# Antibody mutations against Sphingobacterium thioredoxin 1

The target is thioredoxin 1 from Sphingobacterium: MIFLDQKSDKPRFMQFTAAWCGPCRVLNPIVDNIKSQKPAEVDFMRIDVDTQSDIAEEFNIRGVPTIILLDKDGKISWRHTGLASEKEIINQIDSLL

The starting antibody Fv, numbered sequentially along each chain: VH: EVQLVESGGGLVQPGGSLRLSCAASGFTIRDSAIHWVRQAPGKGLEWVGWINVSFGYIDYADSVKGRFTISADTSKNTAYLQMNSLRAEDTAVYYCARNGFGLAYWGQGTLVTVSS VL: DIQMTQSPSSLSASVGDRVTITCRASQDIYFVLAWYQQKPGKAPKLLIYSASTLQSGVPSRFSGSGSGTDFTLTISSLQPEDFATYYCQQDLENPFTFGQGTKVEIK

The predicted pose of the binder on its target:
């Protein structure tokens, strides 16, 4: 496992996306804004399911956009497919801080 | 260089079948979304359907659902549009196009004429 | 399904004119809209994606604006080569519907 069950100094926010995904384009600026507010508290990563398929397979990604939030032990604290509001995402992140 | 080439168009009677091909080069269709778009003579563009091979997404416009089938053969880097139970209103130039940020790459189109 | 309605259906304008074409979506598509140009006998050409982002190689006289349900394509100074039909397309969700088209004729 590259990420699952791997300890980390910070929670990891994983955003699964694809170029052909319209809703992914809507989510991107929402996540970018959150990242600008919390640059030190969480490791943010954006994963393209077509070019980084090994990582998408690790989390059994069945649709995009999908958010996977990992705690410091590499356990999934939140899995969400579809759009999400800034408030919802921040609440999930803050629950791990 | 990214290219898409449609083939397989022609004249067919109502109720008949025809299979169109979309041969891709300069990219791998496994990592892409391919759309079919048609245009009746003198009319506008109509989305027909799409395929994303990696996720197995396939869907169709209501006007063709149940009659048309989209597939891909990654070993030939080719997408297909199988058209069954053809009707006069299916007469059009058929394009395939690669999706990314919009449909930036289009084939030249292939004409399908459905006439008795 | 999301319906895309273009206005006007056709227009005539002189070289140098500012031309505006509108596109209305039947429901919120955020900014996930593309504009295409099509000349007779040719495949469509992508001009703008994500409502306002100019595709590489497209002249700067083309611009797009709008979000939600109302979108605009503007040609700031119409050129002879801009004689074409223009289409919008929502790119948010299947079916990825097109507008009916706007034919631009040069006087």
């Amino acid at each position: 496992m590259i990420f699952l069950d791997q300890k980390s100094d910070k929670p990891r926010f994983m955003q699964f996306t694809a170029a052909w995904c319209g809703p992914c384009r809507v989510l991107n600026p929402i996540v970018d804004n959150i990242k600008s507010q919390k640059p030190a508290e969480v490791d943010f990563m954006r994963i393209d399911v077509d070019t980084q398929s090994d990582i998408a397979e690790e989390f059994n990604i069945r649709g995009v956009p999908t958010i996977i939030l990992l705690d410091k032990d590499g356990k999934i604290s939140w899995r969400h497919t579809g759009l999400a509001s800034e408030k919802e995402i921040i609440n999930q992140i803050d629950s791990l801080l | 260089e990214v290219q898409l080439v449609e083939s397989g168009g022609g004249l067919v009677q109502p109720g008949g079948s025809l299979r169109l091909s979309c041969a891709a080069s300069g990219f791998t269709i496994r990592d892409s979304a391919i759309h079919w778009v048609r245009q009746a003579p003198g009319k506008g563009l109509e989305w027909v359907g799409w395929i994303n091979v990696s996720f197995g997404y396939i869907d169709y416009a209501d006007s063709v659902k149940g009659r048309f089938t989209i597939s891909a053969d990654t070993s030939k880097n080719t997408a297909y549009l199988q058209m069954n139970s053809l009707r006069a209103e299916d007469t059009a130039v058929y394009y395939c196009a690669r999706n990314g940020f919009g449909l930036a790459y289009w084939g030249q189109g292939t004409l399908v004429t459905v006439s008795s | 399904d999301i319906q895309m309605t273009q206005s006007p259906s056709s227009l005539s304008a002189s070289v140098g004119d500012r031309v505006t074409i509108t596109c209305r979506a039947s429901q919120d598509i955020y900014f996930v809209l593309a504009w295409y140009q099509q000349k007779p006998g040719k495949a469509p050409k992508l001009l703008i994606y994500s409502a306002s982002t100019l595709q590489s190689g497209v002249p700067s006289r083309f611009s797009g604006s709008g979000s939600g349900t109302d979108f605009t394509l503007t040609i700031s100074s119409l050129q002879p080569e801009d004689f074409a039909t223009y289409y919008c397309q929502q790119d948010l969700e299947n079916p990825f519907t097109f507008g009916q088209g706007t034919k631009v004729e040069i006087k």

Every structure and every effect on binding described here comes from computation, not from experiment.

## Light Phe31Val

What happens when light Phe31, in CDR-L1, shrinks to valine?

Result: The candidate is a poorer predicted binder. Phenylalanine lies against Arg25 and Val26 in a target helix, whereas valine, probably too short, keeps no stable contact. Heavy Phe101 picks up target Ala19, but the starting design remains the template.

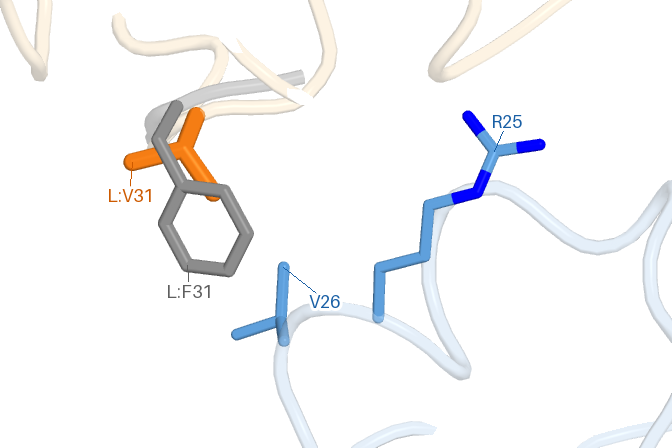
Light Phe31Val beside target Arg25 and Val26, with the old side chain gray, the new one orange and target residues blue. These views use one predicted model apiece and draw its polar contacts as dashes; a bond that most other predictions lack is treated as absent in the text.

## Light Phe31Leu

How does leucine fare at the same position?

Result: It is disfavored by the calculation. Leucine only grazes target Arg25 and loses Val26, while heavy Phe101 again reaches target Ala19. Hydrophobicity alone seems insufficient without the ring's broad face. The template keeps Phe31.

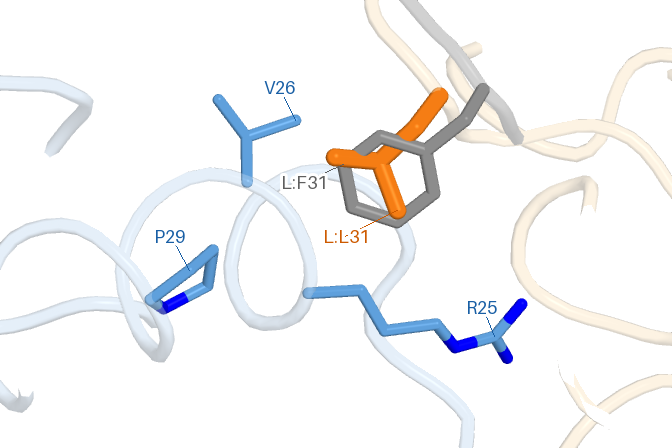
Light Phe31Leu with target Arg25, Val26 and Pro29.

## Heavy Phe55Tyr/Tyr57Phe and light Asp91Asn

Suppose heavy Phe55 and Tyr57 in CDR-H2 trade identities, and light Asp91 in CDR-L3 becomes asparagine. What follows?

Result: The candidate is far less likely to bind, by the model, and is dropped. In the template, both rings touch target Trp20, Phe55 also meets Val49, Gly63 and Val64, and Asp91 forms a salt bridge with target Arg25. Asparagine cannot supply that charge, but with three mutations and no reliable complex, the cause stays open.

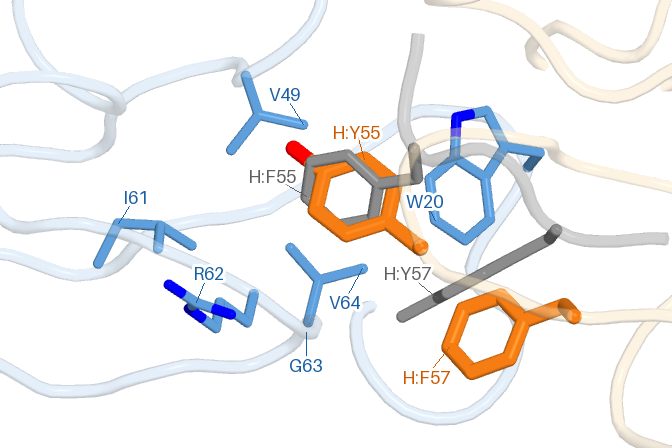
Heavy Phe55Tyr/Tyr57Phe with target Trp20, Val49 and Ile61 through Val64.

## Heavy Asn99Lys

What does lysine do in place of heavy Asn99, in CDR-H3?

Result: The mutation is predicted to be strongly deleterious. Asparagine rests against target Trp20, while the lysine variant cannot be placed with confidence. A long, positive side chain may be hard to accommodate beside Trp20, with target Arg25 nearby. Asn99 stays.

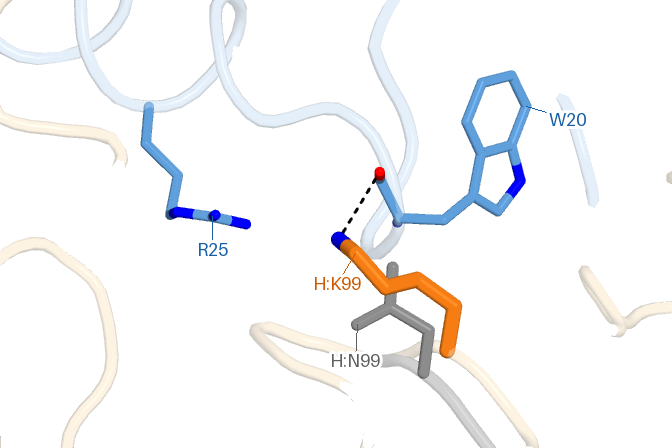
Heavy Asn99Lys with target Trp20 and Arg25.

## Heavy Phe55Arg/Phe101Tyr and light Tyr30Glu

What if heavy Phe55 becomes arginine, heavy Phe101 tyrosine and light Tyr30 glutamate?

Result: The combination underperforms badly in silico and is discarded. The model finds no dependable binding mode. Charges replace two rings that cover largely nonpolar target surface: Phe55 around Trp20 and Val49, and Tyr30 on Val26 and Leu83. That is a plausible cost, though neither it nor the change to Phe101, which contacts target Arg25, is isolated.

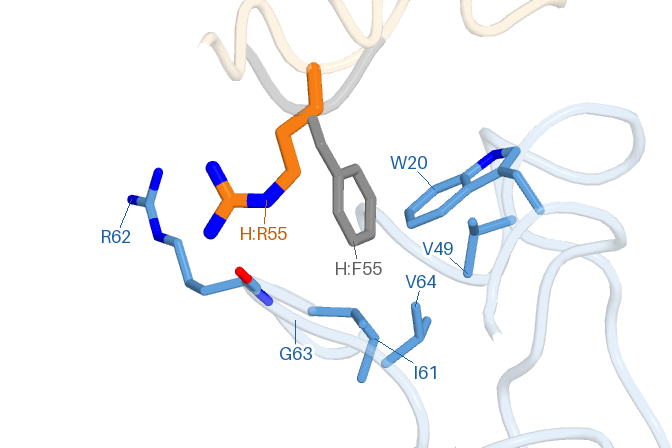
Heavy Phe55Arg, laid onto the template's pose, with target Trp20, Val49 and Ile61 through Val64.

## Light Leu92Phe

What comes of replacing light Leu92, in CDR-L3, with phenylalanine?

Result: The calculation favors it, and it becomes the template. Leucine contacts only target Pro23, but phenylalanine spans Gly22, Pro23 and Val26, suggesting that a flat ring covers this nonpolar stretch of helix more fully. Elsewhere, heavy Phe55 reaches target Ile61, and light Ser50 hydrogen-bonds to target Arg25.

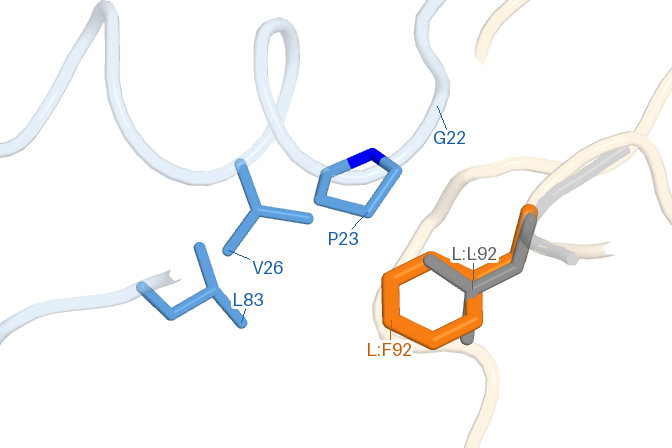
Light Leu92Phe with target Gly22, Pro23, Val26 and Leu83.

## Heavy Ser54Tyr

How does the model respond when heavy Ser54, in CDR-H2, becomes tyrosine?

Result: This is a much poorer predicted binder. Serine hydrogen-bonds to target Asp50, whereas tyrosine merely brushes target Ser53, Ala56, Glu57 and Ile61. Giving up that polar partner probably matters, even though heavy Asn99 gains a hydrogen bond to the target Trp20 backbone and heavy Phe101 meets target Ala19. The template is unchanged.

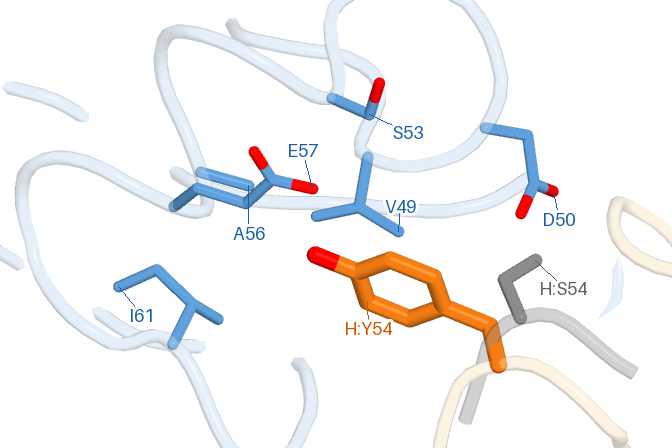
Heavy Ser54Tyr with target Val49, Asp50, Ser53, Ala56, Glu57 and Ile61.

## Heavy Asn52Phe/Phe101Gly and light Asp91Trp

Where does the design go with phenylalanine at heavy 52, glycine at heavy 101 and tryptophan at light 91?

Result: It underperforms in silico and is set aside. The antibody sits differently on the target. Heavy 52 leaves target Trp20 for Asp32 and Lys35, while heavy 101 trades target Arg25 for a backbone hydrogen bond to Asn33. Light Trp91 skims target Arg25 and Pro29, with no salt bridge. No single mutation can be blamed for the shift.

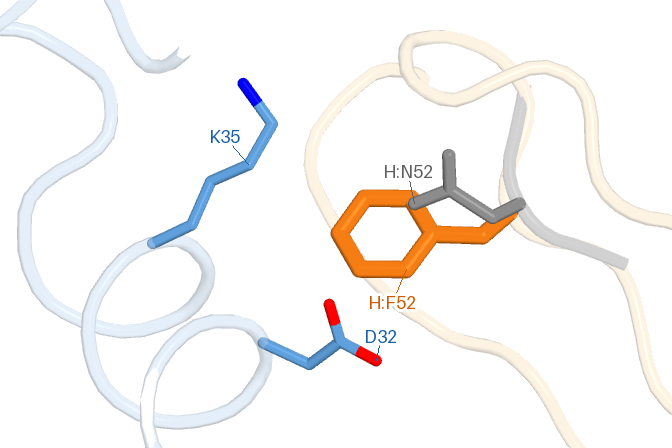
Heavy Asn52Phe with target Asp32 and Lys35, the old binder laid onto the new pose.

## Light Val32Asn

What is the effect of exchanging light Val32, in CDR-L1, for asparagine?

Result: The calculation strongly disfavors it. Valine nestles against target Gly22, and the variant has no trustworthy placement. Glycine lets a nonpolar neighbor approach closely, and an amide there may be buried without hydrogen-bond partners. Val32 is retained.

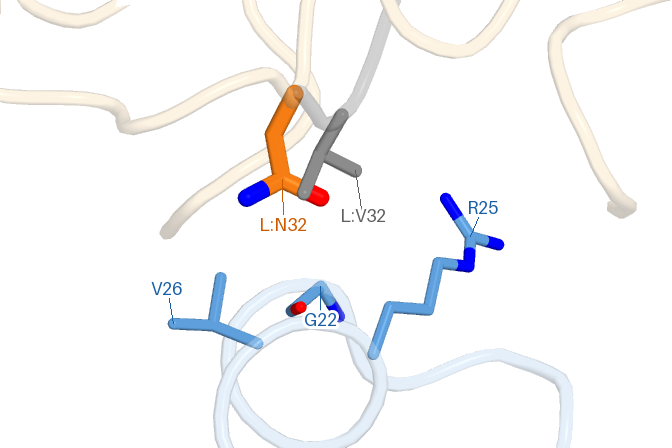
Light Val32Asn with target Gly22, Arg25 and Val26.

## Light Tyr30Ala

What happens if light Tyr30 is trimmed to alanine?

Result: Binding becomes far less likely, by the model, so Tyr30 stays. Tyrosine covers target Val26 and Leu83, and without it the predicted complex is uncertain. A methyl group presumably cannot span this hydrophobic patch, a reading that also fits the earlier combination containing Tyr30Glu.

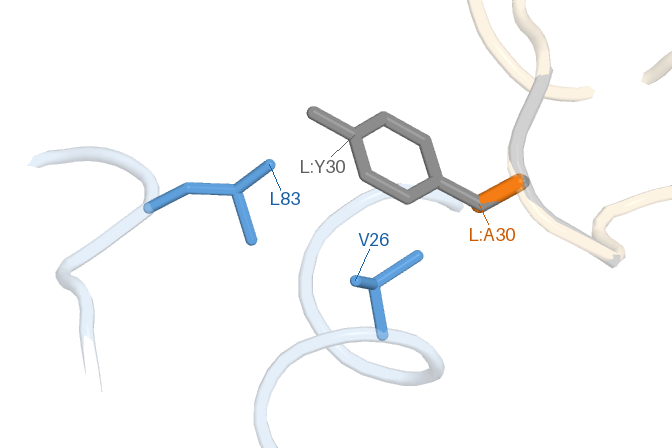
Light Tyr30Ala, laid onto the template's pose, with target Val26 and Leu83.

## Heavy Ser54Arg

What does arginine do at heavy 54?

Result: It is predicted to be beneficial and joins the template. Serine's hydrogen bond to target Asp50 gives way to a salt bridge, and arginine also lies along target Val49. Unlike tyrosine, it offers flexibility and a complementary charge, which probably explains the difference.

Heavy Asn99 gains a hydrogen bond to the target Trp20 backbone, and heavy Phe101 contacts target Ala19, but both also occur with Ser54Tyr. There are possible costs too: heavy Asp31 nears the like-charged target Asp50, heavy Tyr57 loses a hydrogen bond to the target Arg62 backbone, and light Phe92 leaves target Gly22.

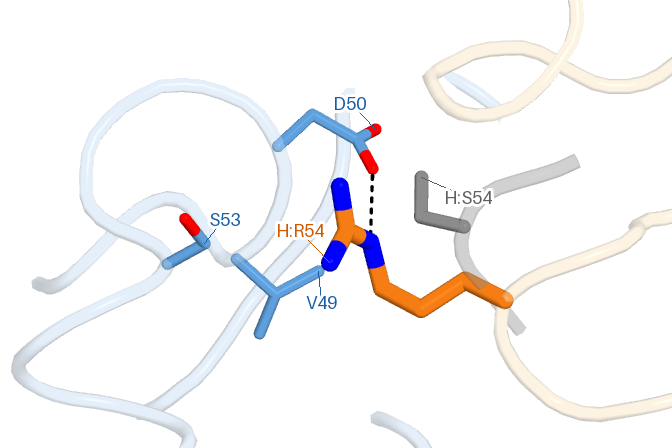
Heavy Ser54Arg with target Val49, Asp50 and Ser53.

## Heavy Phe55Ser

How does the interface respond to serine in place of heavy Phe55?

Result: The candidate falls far behind in silico, and Phe55 is kept. The ring nests among target Trp20, Val49 and the loop from Ile61 to Val64, while the serine variant yields no credible complex. This single mutation suggests that the ring is an anchor whose nonpolar bulk serine cannot replace.

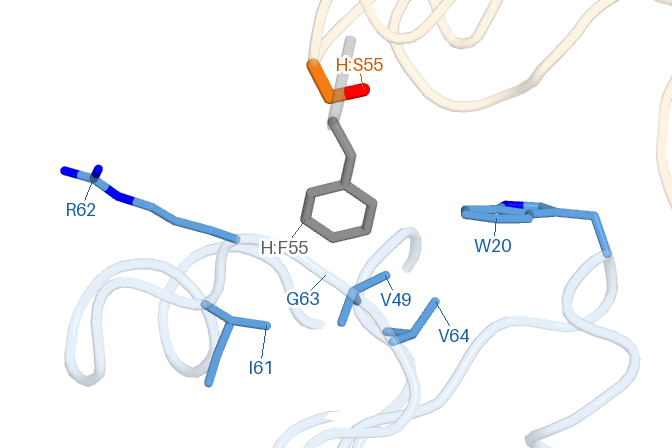
Heavy Phe55Ser, laid onto the template's pose, with target Trp20, Val49 and Ile61 through Val64.

## Heavy Asn99Asp/Gly100Asp/Phe101Tyr

What if three consecutive CDR-H3 residues, heavy 99 to 101, become aspartate, aspartate and tyrosine?

Result: The candidate is a better predicted binder, and all three mutations enter the template. Tyr101 keeps the contacts with target Ala19 and Arg25 and adds a backbone-to-backbone hydrogen bond with Ala19. Asp99 stays against target Trp20 but loses the hydrogen bond to its backbone. Asp100 only grazes target Ala19, where glycine also grazed Trp20 and Arg25. Light Phe31 extends to target Pro29.

Negative charge may suit the neighborhood of target Arg25, consistent with the Asn99Lys outcome, but neither aspartate forms a salt bridge. The credit belongs to the set.

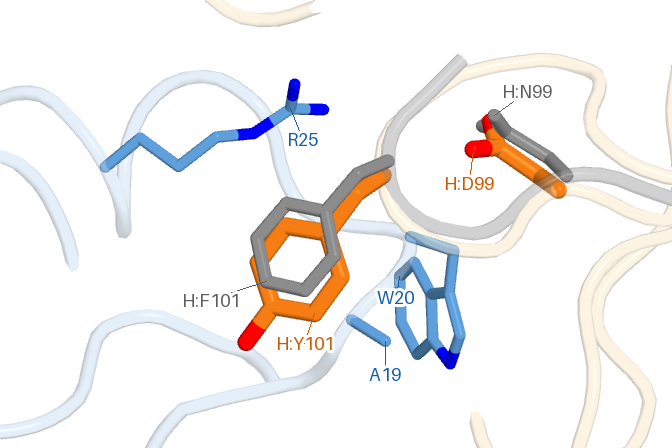
Heavy Asn99Asp/Phe101Tyr with target Ala19, Trp20 and Arg25.

## Heavy Trp50Ile/Phe55His/Gly102Trp

What follows from isoleucine at heavy 50, histidine at heavy 55 and tryptophan at heavy 102?

Result: Together they are predicted to be severely deleterious, and the template stands. No convincing arrangement emerges. Trp50 and Phe55 both flank target Trp20, so smaller replacements may loosen that enclosure. Tryptophan might also crowd the spot where Gly102 just skirts target Arg25. These effects cannot be separated.

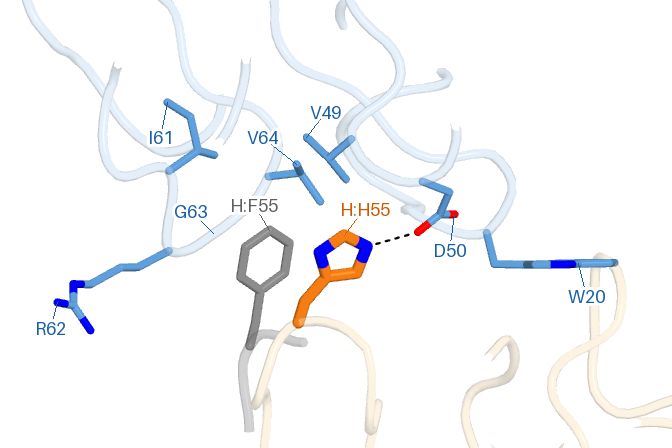
Heavy Phe55His with target Trp20, Val49, Asp50 and Ile61 through Val64.

## Heavy Asp99Trp/Tyr101Trp and light Phe31Tyr

How do tryptophans at heavy 99 and 101 fare alongside tyrosine at light 31?

Result: The set is heavily disfavored by the calculation and is not adopted. Trp99 contacts target Ala19 and Trp20. Trp101 still meets target Ala19 and Arg25 but lacks the backbone hydrogen bond. Light Tyr31 exchanges its packing against target Arg25, Val26 and Pro29 for a hydrogen bond to the Arg25 backbone.

Heavy Ala33 loses target Trp20, heavy Asp31 leaves target Asp50, and light Phe92 regains target Gly22. The added bulk may disturb the fit, though no mutation is isolated.

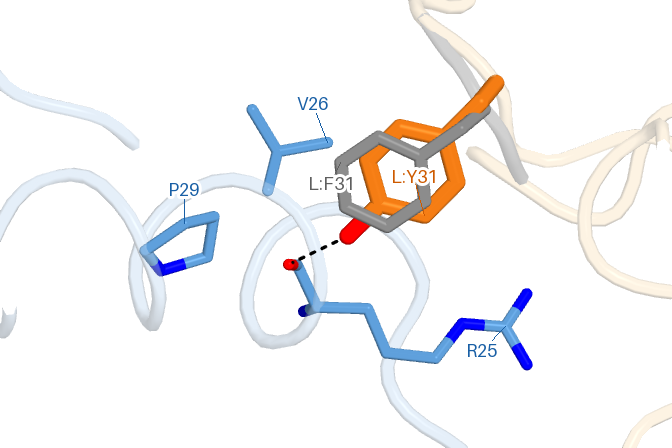
Light Phe31Tyr with target Arg25, Val26 and Pro29.

## What the target wants from a binder

The best design carries heavy Ser54Arg/Asn99Asp/Gly100Asp/Phe101Tyr and light Leu92Phe. It is a far better predicted binder than the start, with a confidently modelled interface: VH: EVQLVESGGGLVQPGGSLRLSCAASGFTIRDSAIHWVRQAPGKGLEWVGWINVRFGYIDYADSVKGRFTISADTSKNTAYLQMNSLRAEDTAVYYCARDDYGLAYWGQGTLVTVSS VL: DIQMTQSPSSLSASVGDRVTITCRASQDIYFVLAWYQQKPGKAPKLLIYSASTLQSGVPSRFSGSGSGTDFTLTISSLQPEDFATYYCQQDFENPFTFGQGTKVEIK

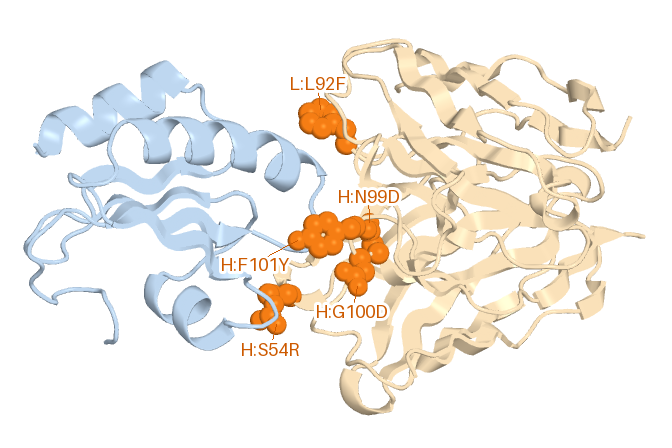
The whole final complex, with the target pale blue, the binder pale orange and side chains that differ from the start as orange spheres.

The predictions favor enclosing target Trp20 with heavy Ala33, Trp50, Asn52, Phe55, Tyr57 and Asp99. Phenylalanine at heavy 55 also reaches target Val49 and the Ile61 to Val64 loop, and every candidate replacing it falls far behind. Next door, they favor arginine at heavy 54 to pair with target Asp50.

Along the target helix from Gly22 to Pro29, and at nearby Leu83, the model prefers largely nonpolar cover: aromatic rings at light 30, 31 and 92, and a compact valine at light 32. Target Arg25 is met by the charge of light Asp91 and the ring of heavy Tyr101, within a CDR-H3 made more acidic, although these are tested only in combinations.

The calculations argue against shrinking the rings at light 30, light 31 or heavy 55, and against asparagine at light 32, tyrosine at heavy 54 or lysine at heavy 99. Combinations that add tryptophan to CDR-H3 or remove the charge at light 91 are also disfavored.